Biochemist: The target is a chemoreceptor zinc-binding domain-containing protein from Pseudomonadota, and the binder is a 63-residue minibinder.

The target sequence, possibly one domain of the protein, is: MVHTHTAHDPVLDHSRRMTKEEALRQVRLAKSSHIRWRAYVQAMVAGLKIEEKRAPIHHKECDFGHWFYNDGFRAFGHWQIYQDVEYSHELLHAVYQLVFNACGNGEQARAAALAEQLVGISHSLLEAIALLEEEMQASSQELF

The starting binder is: MKKISIEELLELSDEDFFEFLDYLAKEGIPNGVSAEEIAKEFDIDPKDVPVLSEILSTVREVR

The two are predicted to dock like this:
């Protein structure tokens, strides 16, 4: 979907509107990325060496975080459920840092125990994302 | 079925990984396919079954 400023000078209008479809696509990608991330964590706990860039520690460095703290935040940052997703997502990465460090120190039993706590936080995050998705689906086609 | 390692599976493009998850949600889970069966089908090392189990578990949570 393309929006233009005027008929004769579209280059001067860089206002981009995020459609419902684009926002929902980002949520779906976030869910699939989250599933891949949980698999990376399980592999790491099982002893596979996982590069940080494939499962970043910092909450703004993952693919979801890039969108979430930029385009997503601009569109939805004032929604309560968006803030709930933000909280759960940051908590998830904070505990993940502990798992990553435990694995790096060879503390595999401790890493496994922390990864079990991470599953509970992941469940809370996924519930918040589902509510965010519901609110997006209920909103108007144009979100900006 | 094309052979794939667990590392290759986790390194798929976002689009290809989504297609794999869609397969699990629409065909695998409804037909009761286990992580062990998926590992046999794709010739994945049995030691990596716990990683596949995590993917299946998480798909059940999000779909």
């Amino acid at each position: 979907m393309v929006h233009t400023h005027t008929a004769h000078d579209p280059v001067l209008d860089h206002s981009r509107r995020m459609t419902k479809e684009e926002a929902l696509r980002q949520v779906r990608l976030a869910k699939s990325s989250h599933i891949r991330w949980r698999a990376y964590v399980q592999a790491m706990v099982a002893g596979l060496k996982i590069e940080e860039k494939r499962a970043p520690i910092h909450h703004k460095e993952c693919d979801f975080g890039h969108w979430f703290y930029n385009d997503g935040f601009r569109a939805f940052g004032h929604w309560q459920i968006y803030q709930d997703v933000e909280y759960s997502h940051e908590l998830l990465h904070a505990v993940y840092q502990l798992v990553f460090n435990a694995c790096g120190n060879g503390e595999q039993a401790r890493a496994a125990a922390l990864a079990e706590q991470l599953v509970g936080i992941s469940h809370s995050l996924l519930e918040a994302i589902a509510l965010l998705e519901e609110e997006m689906q209920a909103s108007s086609q144009e979100l900006f | 079925m094309k052979k794939i390692s667990i590392e290759e599976l986790l390194e798929l493009s976002d689009e290809d990984f989504f297609e794999f998850l869609d397969y699990l949600a629409k065909e695998g889970i409804p037909n009761g396919v286990s992580a062990e069966e998926i590992a046999k089908e794709f010739d994945i090392d049995p030691k990596d079954v716990p990683v596949l189990s995590e993917i299946l578990s998480t798909v059940r949570e999000v779909r």

Where do they meet?

Structural biologist: On a largely helical target surface, where nonpolar Ile35, Ala39 and Leu126 lie beside positively charged Arg36 and Arg38. The binder contributes its first, second and fourth helices. All structures and binding effects we discuss are computed rather than measured. Each mutant is compared with the parent sequence, meaning the best design so far.

Biochemist: Take Asp14Leu with Glu61Phe. Binder Asp14, in helix 2, forms a salt bridge with target Arg36, touches Leu29 and lies near the like-charged Asp63. Glu61, in helix 4, pairs with target Arg38.

Structural biologist: That is a large predicted loss, with no reliable placement of the binder. This parent sequence may have too little grip elsewhere to spare both salt bridges.

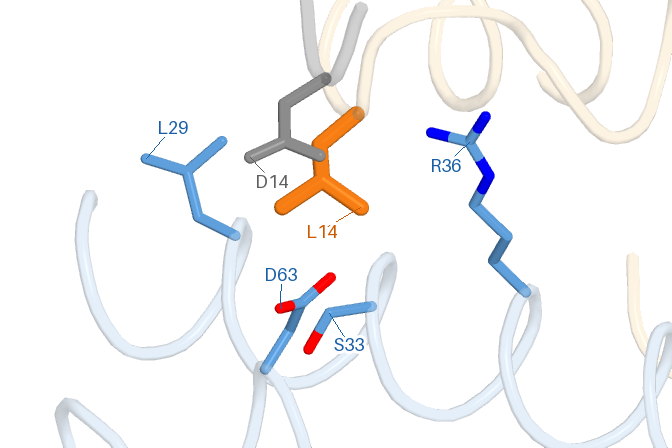
Asp14Leu, with the old side chain gray, the new one orange, and target Leu29, Ser33, Arg36 and Asp63 blue. Dashes in these pictures mark polar contacts in a single prediction; the text follows the consensus of the predictions, so the two can differ.

Biochemist: What about Glu11Phe with Ile55Val? Glu11, in binder helix 1, pairs with target Arg54, while Ile55, in helix 4, rests on target Ala39.

Structural biologist: This mutant is far less likely to bind, by the model, and its pose is uncertain. Removing a charge pair and shortening a nonpolar contact could both contribute.

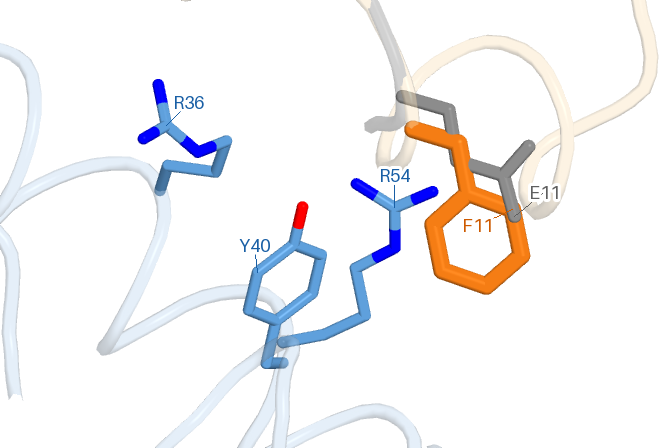
Glu11Phe with target Arg36, Tyr40 and Arg54.

Biochemist: And Glu7Met, Pro50Glu, Glu54Ala and Val59Phe? Binder Glu7 and Pro50 graze target Leu48 and Gln42, respectively. Glu54 pairs with target Arg38 and touches Gln42, and Val59 meets target Ile35.

Structural biologist: Together they are predicted to destabilize the complex severely. No dependable structure emerges to suggest which mutation matters most.

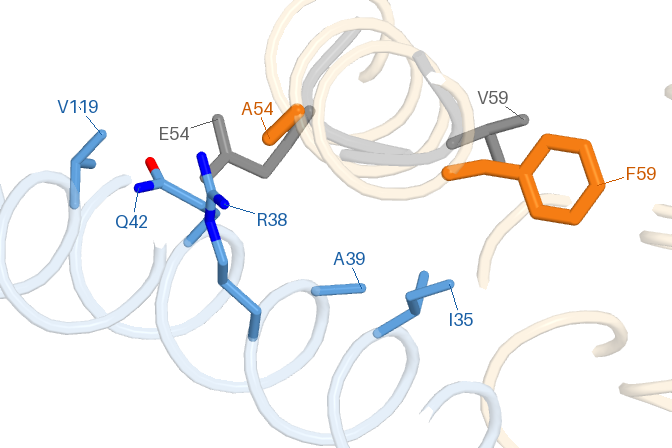
Glu54Ala and Val59Phe with target Ile35, Arg38 and Gln42.

Biochemist: Suppose Glu11Arg, Asp14Leu, Leu21Phe and Val59Lys come together. The two acids pair with target arginines, and binder Leu21 and Val59 both touch target Ile35.

Structural biologist: The predicted loss is large, and the binder's position is unresolved. Added positive charge may suit this arginine-rich surface poorly, though the packing residues change too.

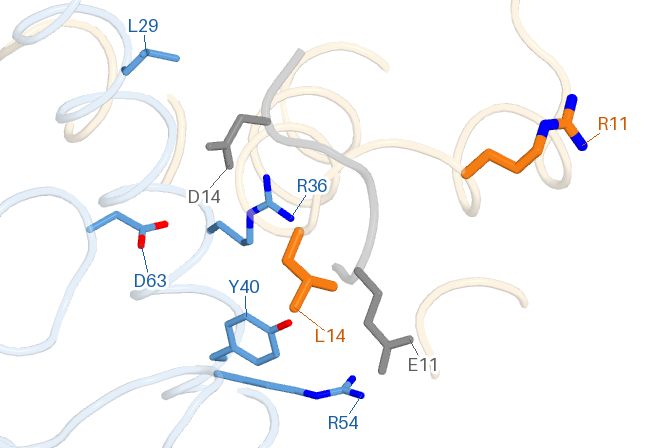
Asp14Leu and Glu11Arg, overlaid on the parent pose, with target Leu29, Arg36 and Arg54.

Biochemist: How do Lys40Glu and Glu54Val fare? Lys40, in binder helix 3, has no lasting target contact, while Glu54 has its salt bridge to target Arg38.

Structural biologist: They give a predicted loss. Binder Glu40 stays off the interface, and Val54 touches target Arg38 and Gln42 without the salt bridge. Binder Val59 and Val62 also leave target Ile35, so the cost may involve looser packing along helix 4.

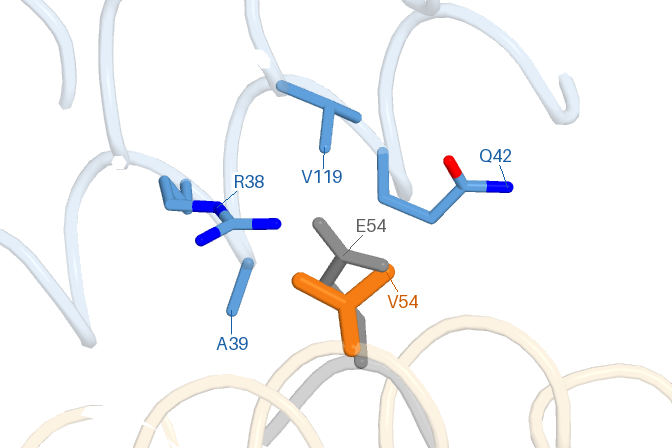
Glu54Val with target Arg38, Ala39 and Gln42.

Biochemist: Consider Ser13Asn, Pro50Val, Glu54Gly and Ile55Ala. Binder Ser13, in a loop, skims target Arg36, and Pro50 skims target Gln42. The other two lie against target Arg38, Gln42 and Ala39.

Structural biologist: By the model, binding is much less likely, with no convincing pose. Glycine and alanine offer little packing surface, and glycine may also loosen the helix.

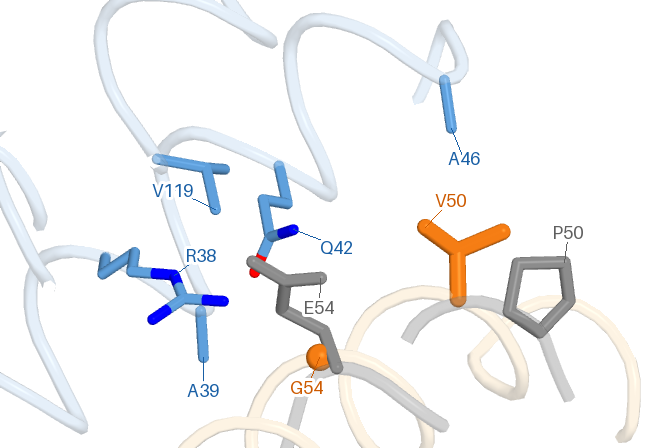
Glu54Gly and Pro50Val with target Arg38, Gln42 and Ala46.

Biochemist: What does Thr58Glu do alone? This helix 4 threonine touches target Ile35 and hydrogen-bonds to Arg38.

Structural biologist: It is predicted to destabilize the complex greatly in this parent sequence. An acid near arginine sounds attractive, and without a trustworthy pose the contacts do not explain the result.

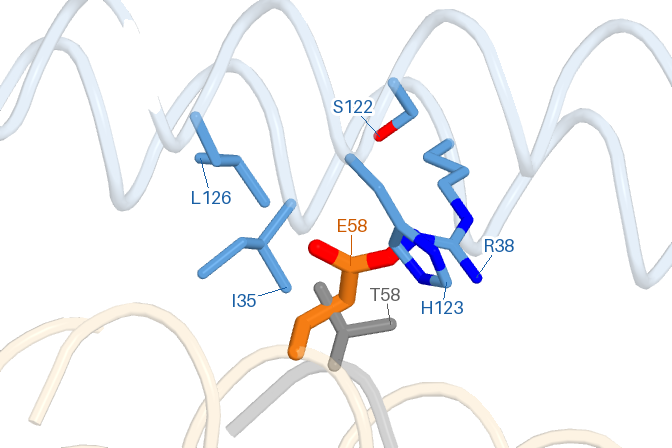
Thr58Glu with target Ile35, Arg38 and Ser122.

Biochemist: And Phe18Asp alone? The ring, in binder helix 2, only brushes target Ser32.

Structural biologist: That gives a predicted gain and becomes the parent sequence. Asp18 forms a salt bridge with target Arg28 and a hydrogen bond with Ser32, while binder Glu11 picks up target Lys53. The likely benefit is replacing an underused hydrophobic ring with a short acid that complements its polar neighbours.

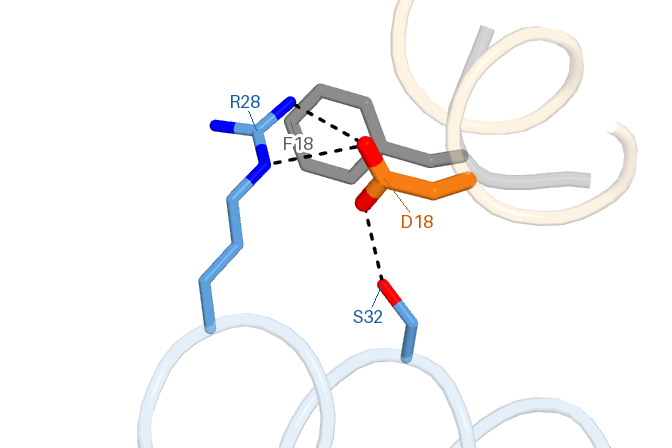
Phe18Asp with target Arg28 and Ser32.

Biochemist: From there, what about Ile6Leu with Asp14His? Binder Ile6 touches target Ile50, and Asp14 now pairs with both target Arg36 and Arg54.

Structural biologist: The mutant is less likely to bind, by the model. Leu6 has no steady contact, and His14 touches target Asp63 but forms neither salt bridge. Binder Glu11 switches from target Lys53 to Arg54, and binder Leu10 leaves target Ala39. The new contacts apparently fail to repay those lost.

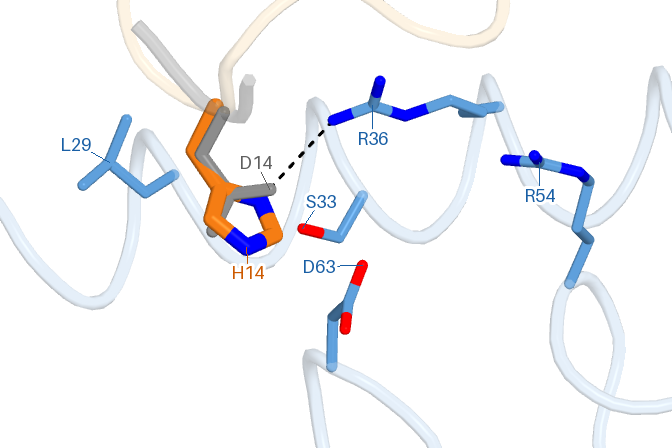
Asp14His with target Arg36, Arg54 and Asp63.

Biochemist: Take Leu10Ser with Thr58Gly. Binder Leu10 nestles against target Ala39 and Tyr40, with backbone hydrogen bonds to Arg36 and Tyr40. Thr58 lies against target Ile35 and Arg38.

Structural biologist: A large predicted loss follows, with no settled pose. Both mutations shrink packing side chains, which probably weakens the hold of helices 1 and 4.

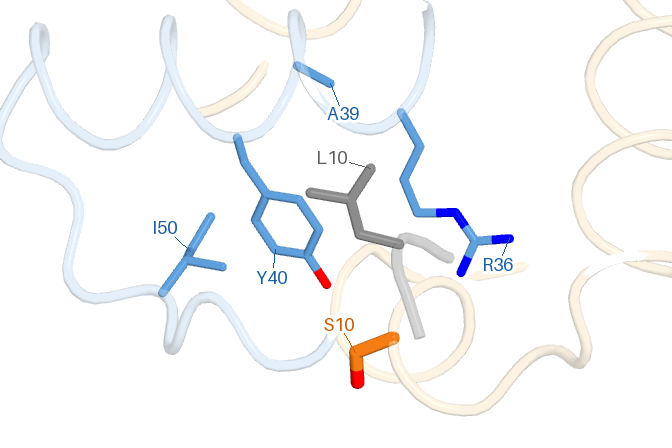
Leu10Ser, overlaid on the parent pose, with target Arg36, Ala39 and Tyr40.

Biochemist: What of Leu10Ile, Asp14Met, Phe17Lys and Val59Ile? Binder Leu10 and Asp14 have the contacts just described, Phe17 covers target Ser32 and Arg36, and Val59 meets target Ile35.

Structural biologist: They are predicted to destabilize the complex strongly, leaving its geometry unclear. Lysine beside target Arg36 could be repulsive, but this mutant does not isolate that effect.

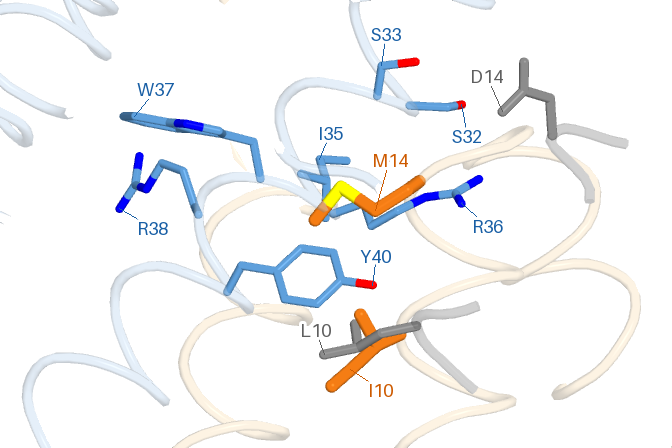
Leu10Ile and Asp14Met, overlaid on the parent pose, with target Ser32, Arg36 and Tyr40.

Biochemist: And Phe17Leu with Val59Gln, changing those same contacts with target Ser32, Arg36 and Ile35?

Structural biologist: Binding becomes far less likely, by the model, and no pose is reliable. Leucine may not replace the ring's broad face against arginine, and glutamine brings polarity to a nonpolar contact.

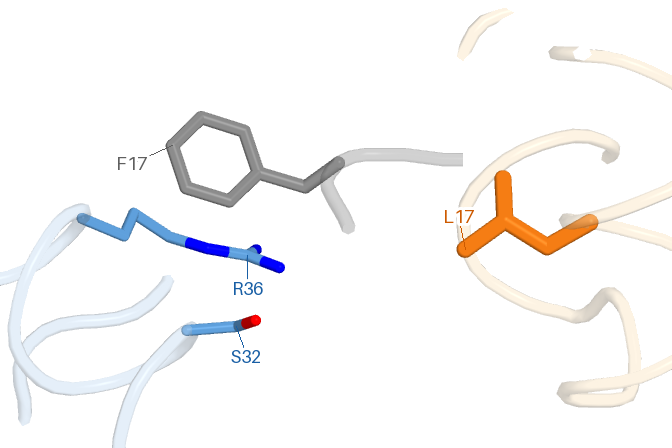
Phe17Leu, overlaid on the parent pose, with target Ser32 and Arg36.

Biochemist: How about Glu11Asp with Glu61Phe? Binder Glu11 pairs with target Lys53, and its backbone bonds to Arg54. Glu61 pairs with target Arg38 and hydrogen-bonds to His123.

Structural biologist: That is a predicted loss. Asp11 pairs with target Arg54 instead, Phe61 lies against target His123 and Glu127, and binder Leu10 loses target Ala39. The shorter acid might shift helix 1, although the two effects cannot be separated.

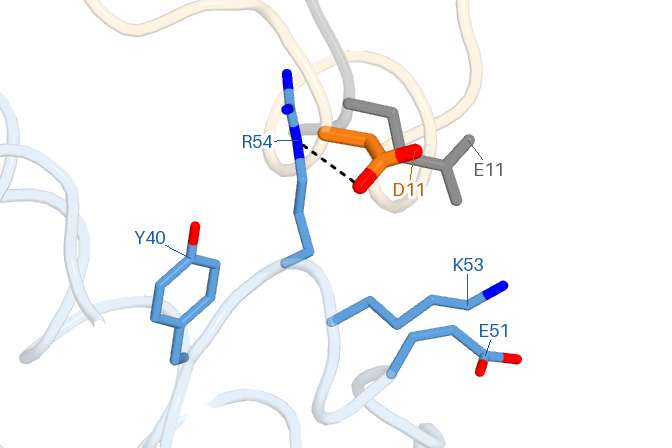
Glu11Asp with target Tyr40, Lys53 and Arg54.

Biochemist: What happens with Leu12Lys? This binder loop residue hydrogen-bonds through its backbone to target Arg36 and Arg54.

Structural biologist: The predicted loss is large, with no credible placement. Lysine has the same backbone groups, so those bonds alone do not explain it. Repulsion from the arginines or a changed loop shape might.

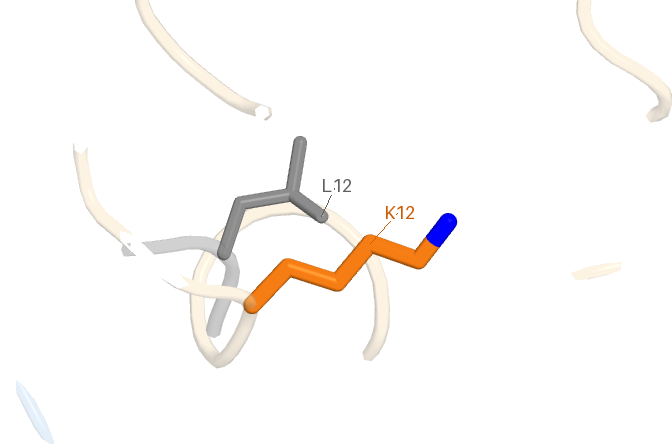
Leu12Lys, overlaid on the parent pose, with no target residue near enough to draw.

Biochemist: Consider Glu11Lys, Phe17Gln, Val51Met and Val59Met. In that order, the original residues touch the target at Lys53 and Arg54, Ser32 and Arg36, Ala39 and Ala43, and Ile35.

Structural biologist: The model makes this mutant much less likely to bind and cannot place it securely. Charge reversal near basic residues, loss of the ring and altered packing are all plausible causes.

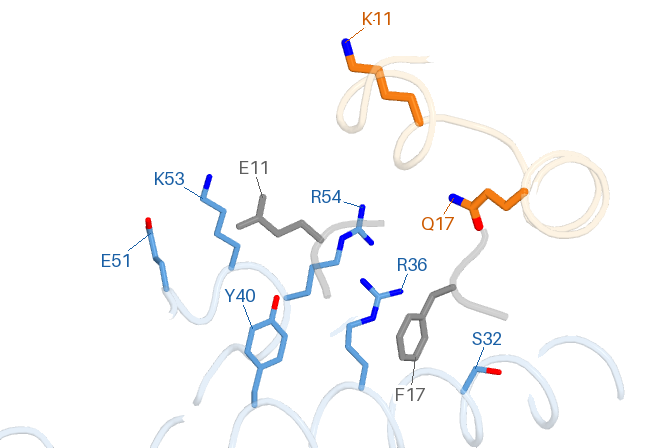
Phe17Gln and Glu11Lys, overlaid on the parent pose, with target Arg36, Lys53 and Arg54.

Biochemist: And Glu7Arg, Glu11Gln, Asp14Trp and Leu21Glu? Binder Glu7 grazes target Ile50 and Glu51, Glu11 and Asp14 hold their salt bridges, and Leu21 rests on target Ser32 and Ile35.

Structural biologist: They are predicted to destabilize the complex. Arg7 and Gln11 bond to the target backbone at Lys49 and Glu51, Trp14 spreads over target Ser33, Arg36, Arg54 and Asp63, and Glu21 keeps target Ile35. However, the salt bridges from binder positions 11, 14 and 18 disappear, as does Asp18's bond to target Ser32. Those losses may outweigh the added contacts.

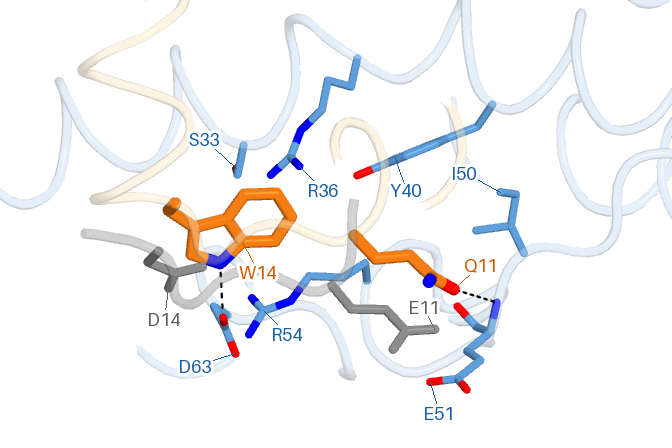
Asp14Trp and Glu11Gln with target Arg36, Glu51, Arg54 and Asp63.

Biochemist: What about Asp14Leu with Glu61Phe on this parent sequence? Binder Asp14 pairs with target Arg36 and Arg54 near Asp63, and Glu61 engages target Arg38 and His123.

Structural biologist: Now the pair gives a predicted gain, and both are carried forward. Leu14 settles against target Leu29, Ser32 and Ser33, and Phe61 against target His123, Leu126 and Glu127. Binder Glu11 moves from target Lys53 to Arg54. Nonpolar packing and less repulsion from target Asp63 may repay the lost salt bridges. Only Phe18Asp distinguishes this from the first mutant, suggesting that Asp18 anchors the binder enough to permit the exchange.

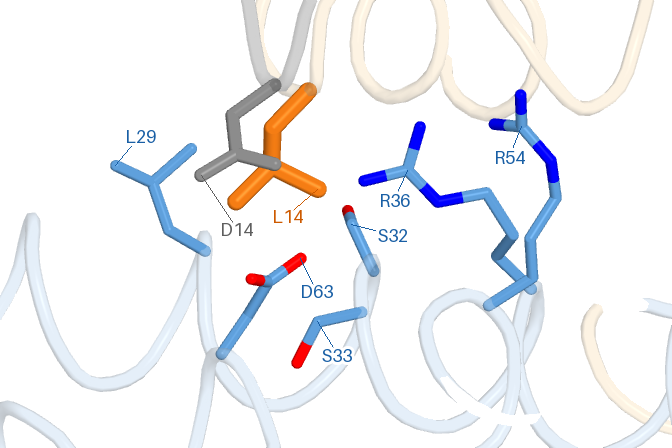
Asp14Leu with target Leu29, Ser32, Ser33 and Asp63.

Biochemist: Take Asp48Tyr, Glu54Val, Thr58Glu and Val62Ser. Asp48, in a binder loop, brushes target Leu48. Glu54 and Thr58 both bond to target Arg38, and Val62 touches target Leu126.

Structural biologist: This mutant is more likely to bind, by the model, and becomes the parent sequence. Tyr48 covers target Ala46 and Leu48, and Val54 stays against target Arg38 and Gln42. Glu58 pairs with target Arg38 and hydrogen-bonds to His34 and Ser122. Ser62 keeps target Leu126 and bonds through its backbone to Lys31. Elsewhere, binder Glu7 reaches target Leu48, while binder Glu15 loses its salt bridge to target Arg25.

Glu54Val and Thr58Glu each appear in an earlier predicted loss. Together they may hand target Arg38 from one acid to another, but no single mutation can take the credit.

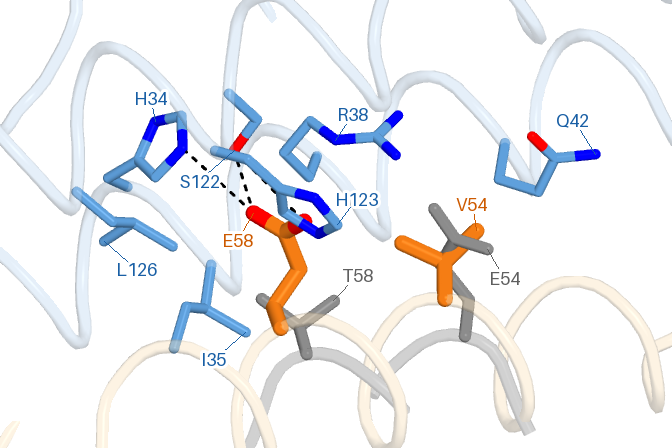
Thr58Glu and Glu54Val with target His34, Arg38, Gln42 and Ser122.

Biochemist: What does Ser57Asp do? The serine, in binder helix 4, only just reaches target His123.

Structural biologist: Predicted binding is essentially unchanged, so the parent sequence stays. Asp57 hydrogen-bonds to target His123, while binder Glu58 gains contact with target Leu126 but loses its salt bridge to Arg38. These changes may cancel.

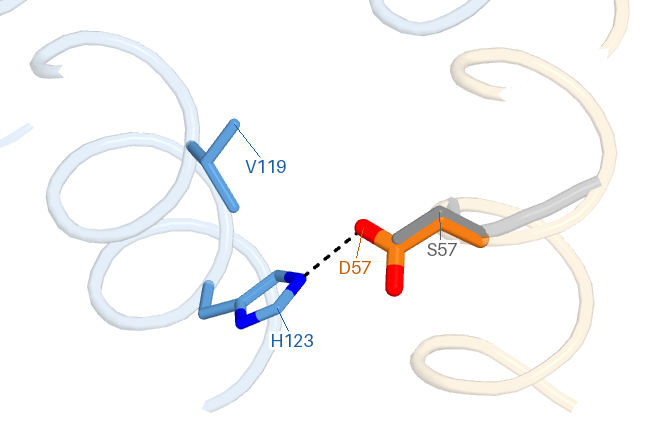
Ser57Asp with target Val119 and His123.

Biochemist: Which design comes out best overall?

Structural biologist: The one carrying Asp14Leu, Phe18Asp, Asp48Tyr, Glu54Val, Thr58Glu, Glu61Phe and Val62Ser. By the model, it is far more likely to bind than the starting binder, and its interface is confidently predicted.

Its sequence is: MKKISIEELLELSLEDFDEFLDYLAKEGIPNGVSAEEIAKEFDIDPKYVPVLSVILSEVRFSR

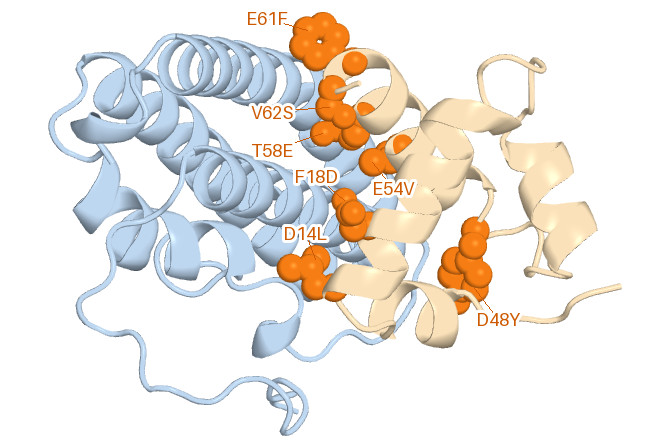
The whole final complex, with the target pale blue, the binder pale orange and side chains that differ from the start as orange spheres.

Biochemist: So what does this target want from a binder?

Structural biologist: The predictions favor well-placed acids around a nonpolar centre. Binder Asp18, facing target Arg28 and Ser32, has the clearest support because its gain comes from a single mutation. Binder Glu11 and Glu58 complement target Arg54 and Arg38.

In the centre, they favor aliphatic side chains at binder positions 10, 21, 51 and 55, covering target Ile35, Ala39, Tyr40 and Ala43, with binder Phe17 against target Arg36. With Asp18 present, they also favor extending the packing through binder Leu14 at target Leu29, Phe61 at target His123 and Leu126, and Tyr48 at target Ala46 and Leu48. These three, like binder Val54, Glu58 and Ser62, are supported only in combination.

The predictions disfavor lysine at binder position 12. With less certainty, since the mutations come in groups, they disfavor positive charge at 11, replacing Phe17, shrinking Leu10 or Ile55, and glycine in helix 4. They also favor judging each mutation in context, because trading salt bridges for packing can be a predicted loss in one parent sequence and a gain in another.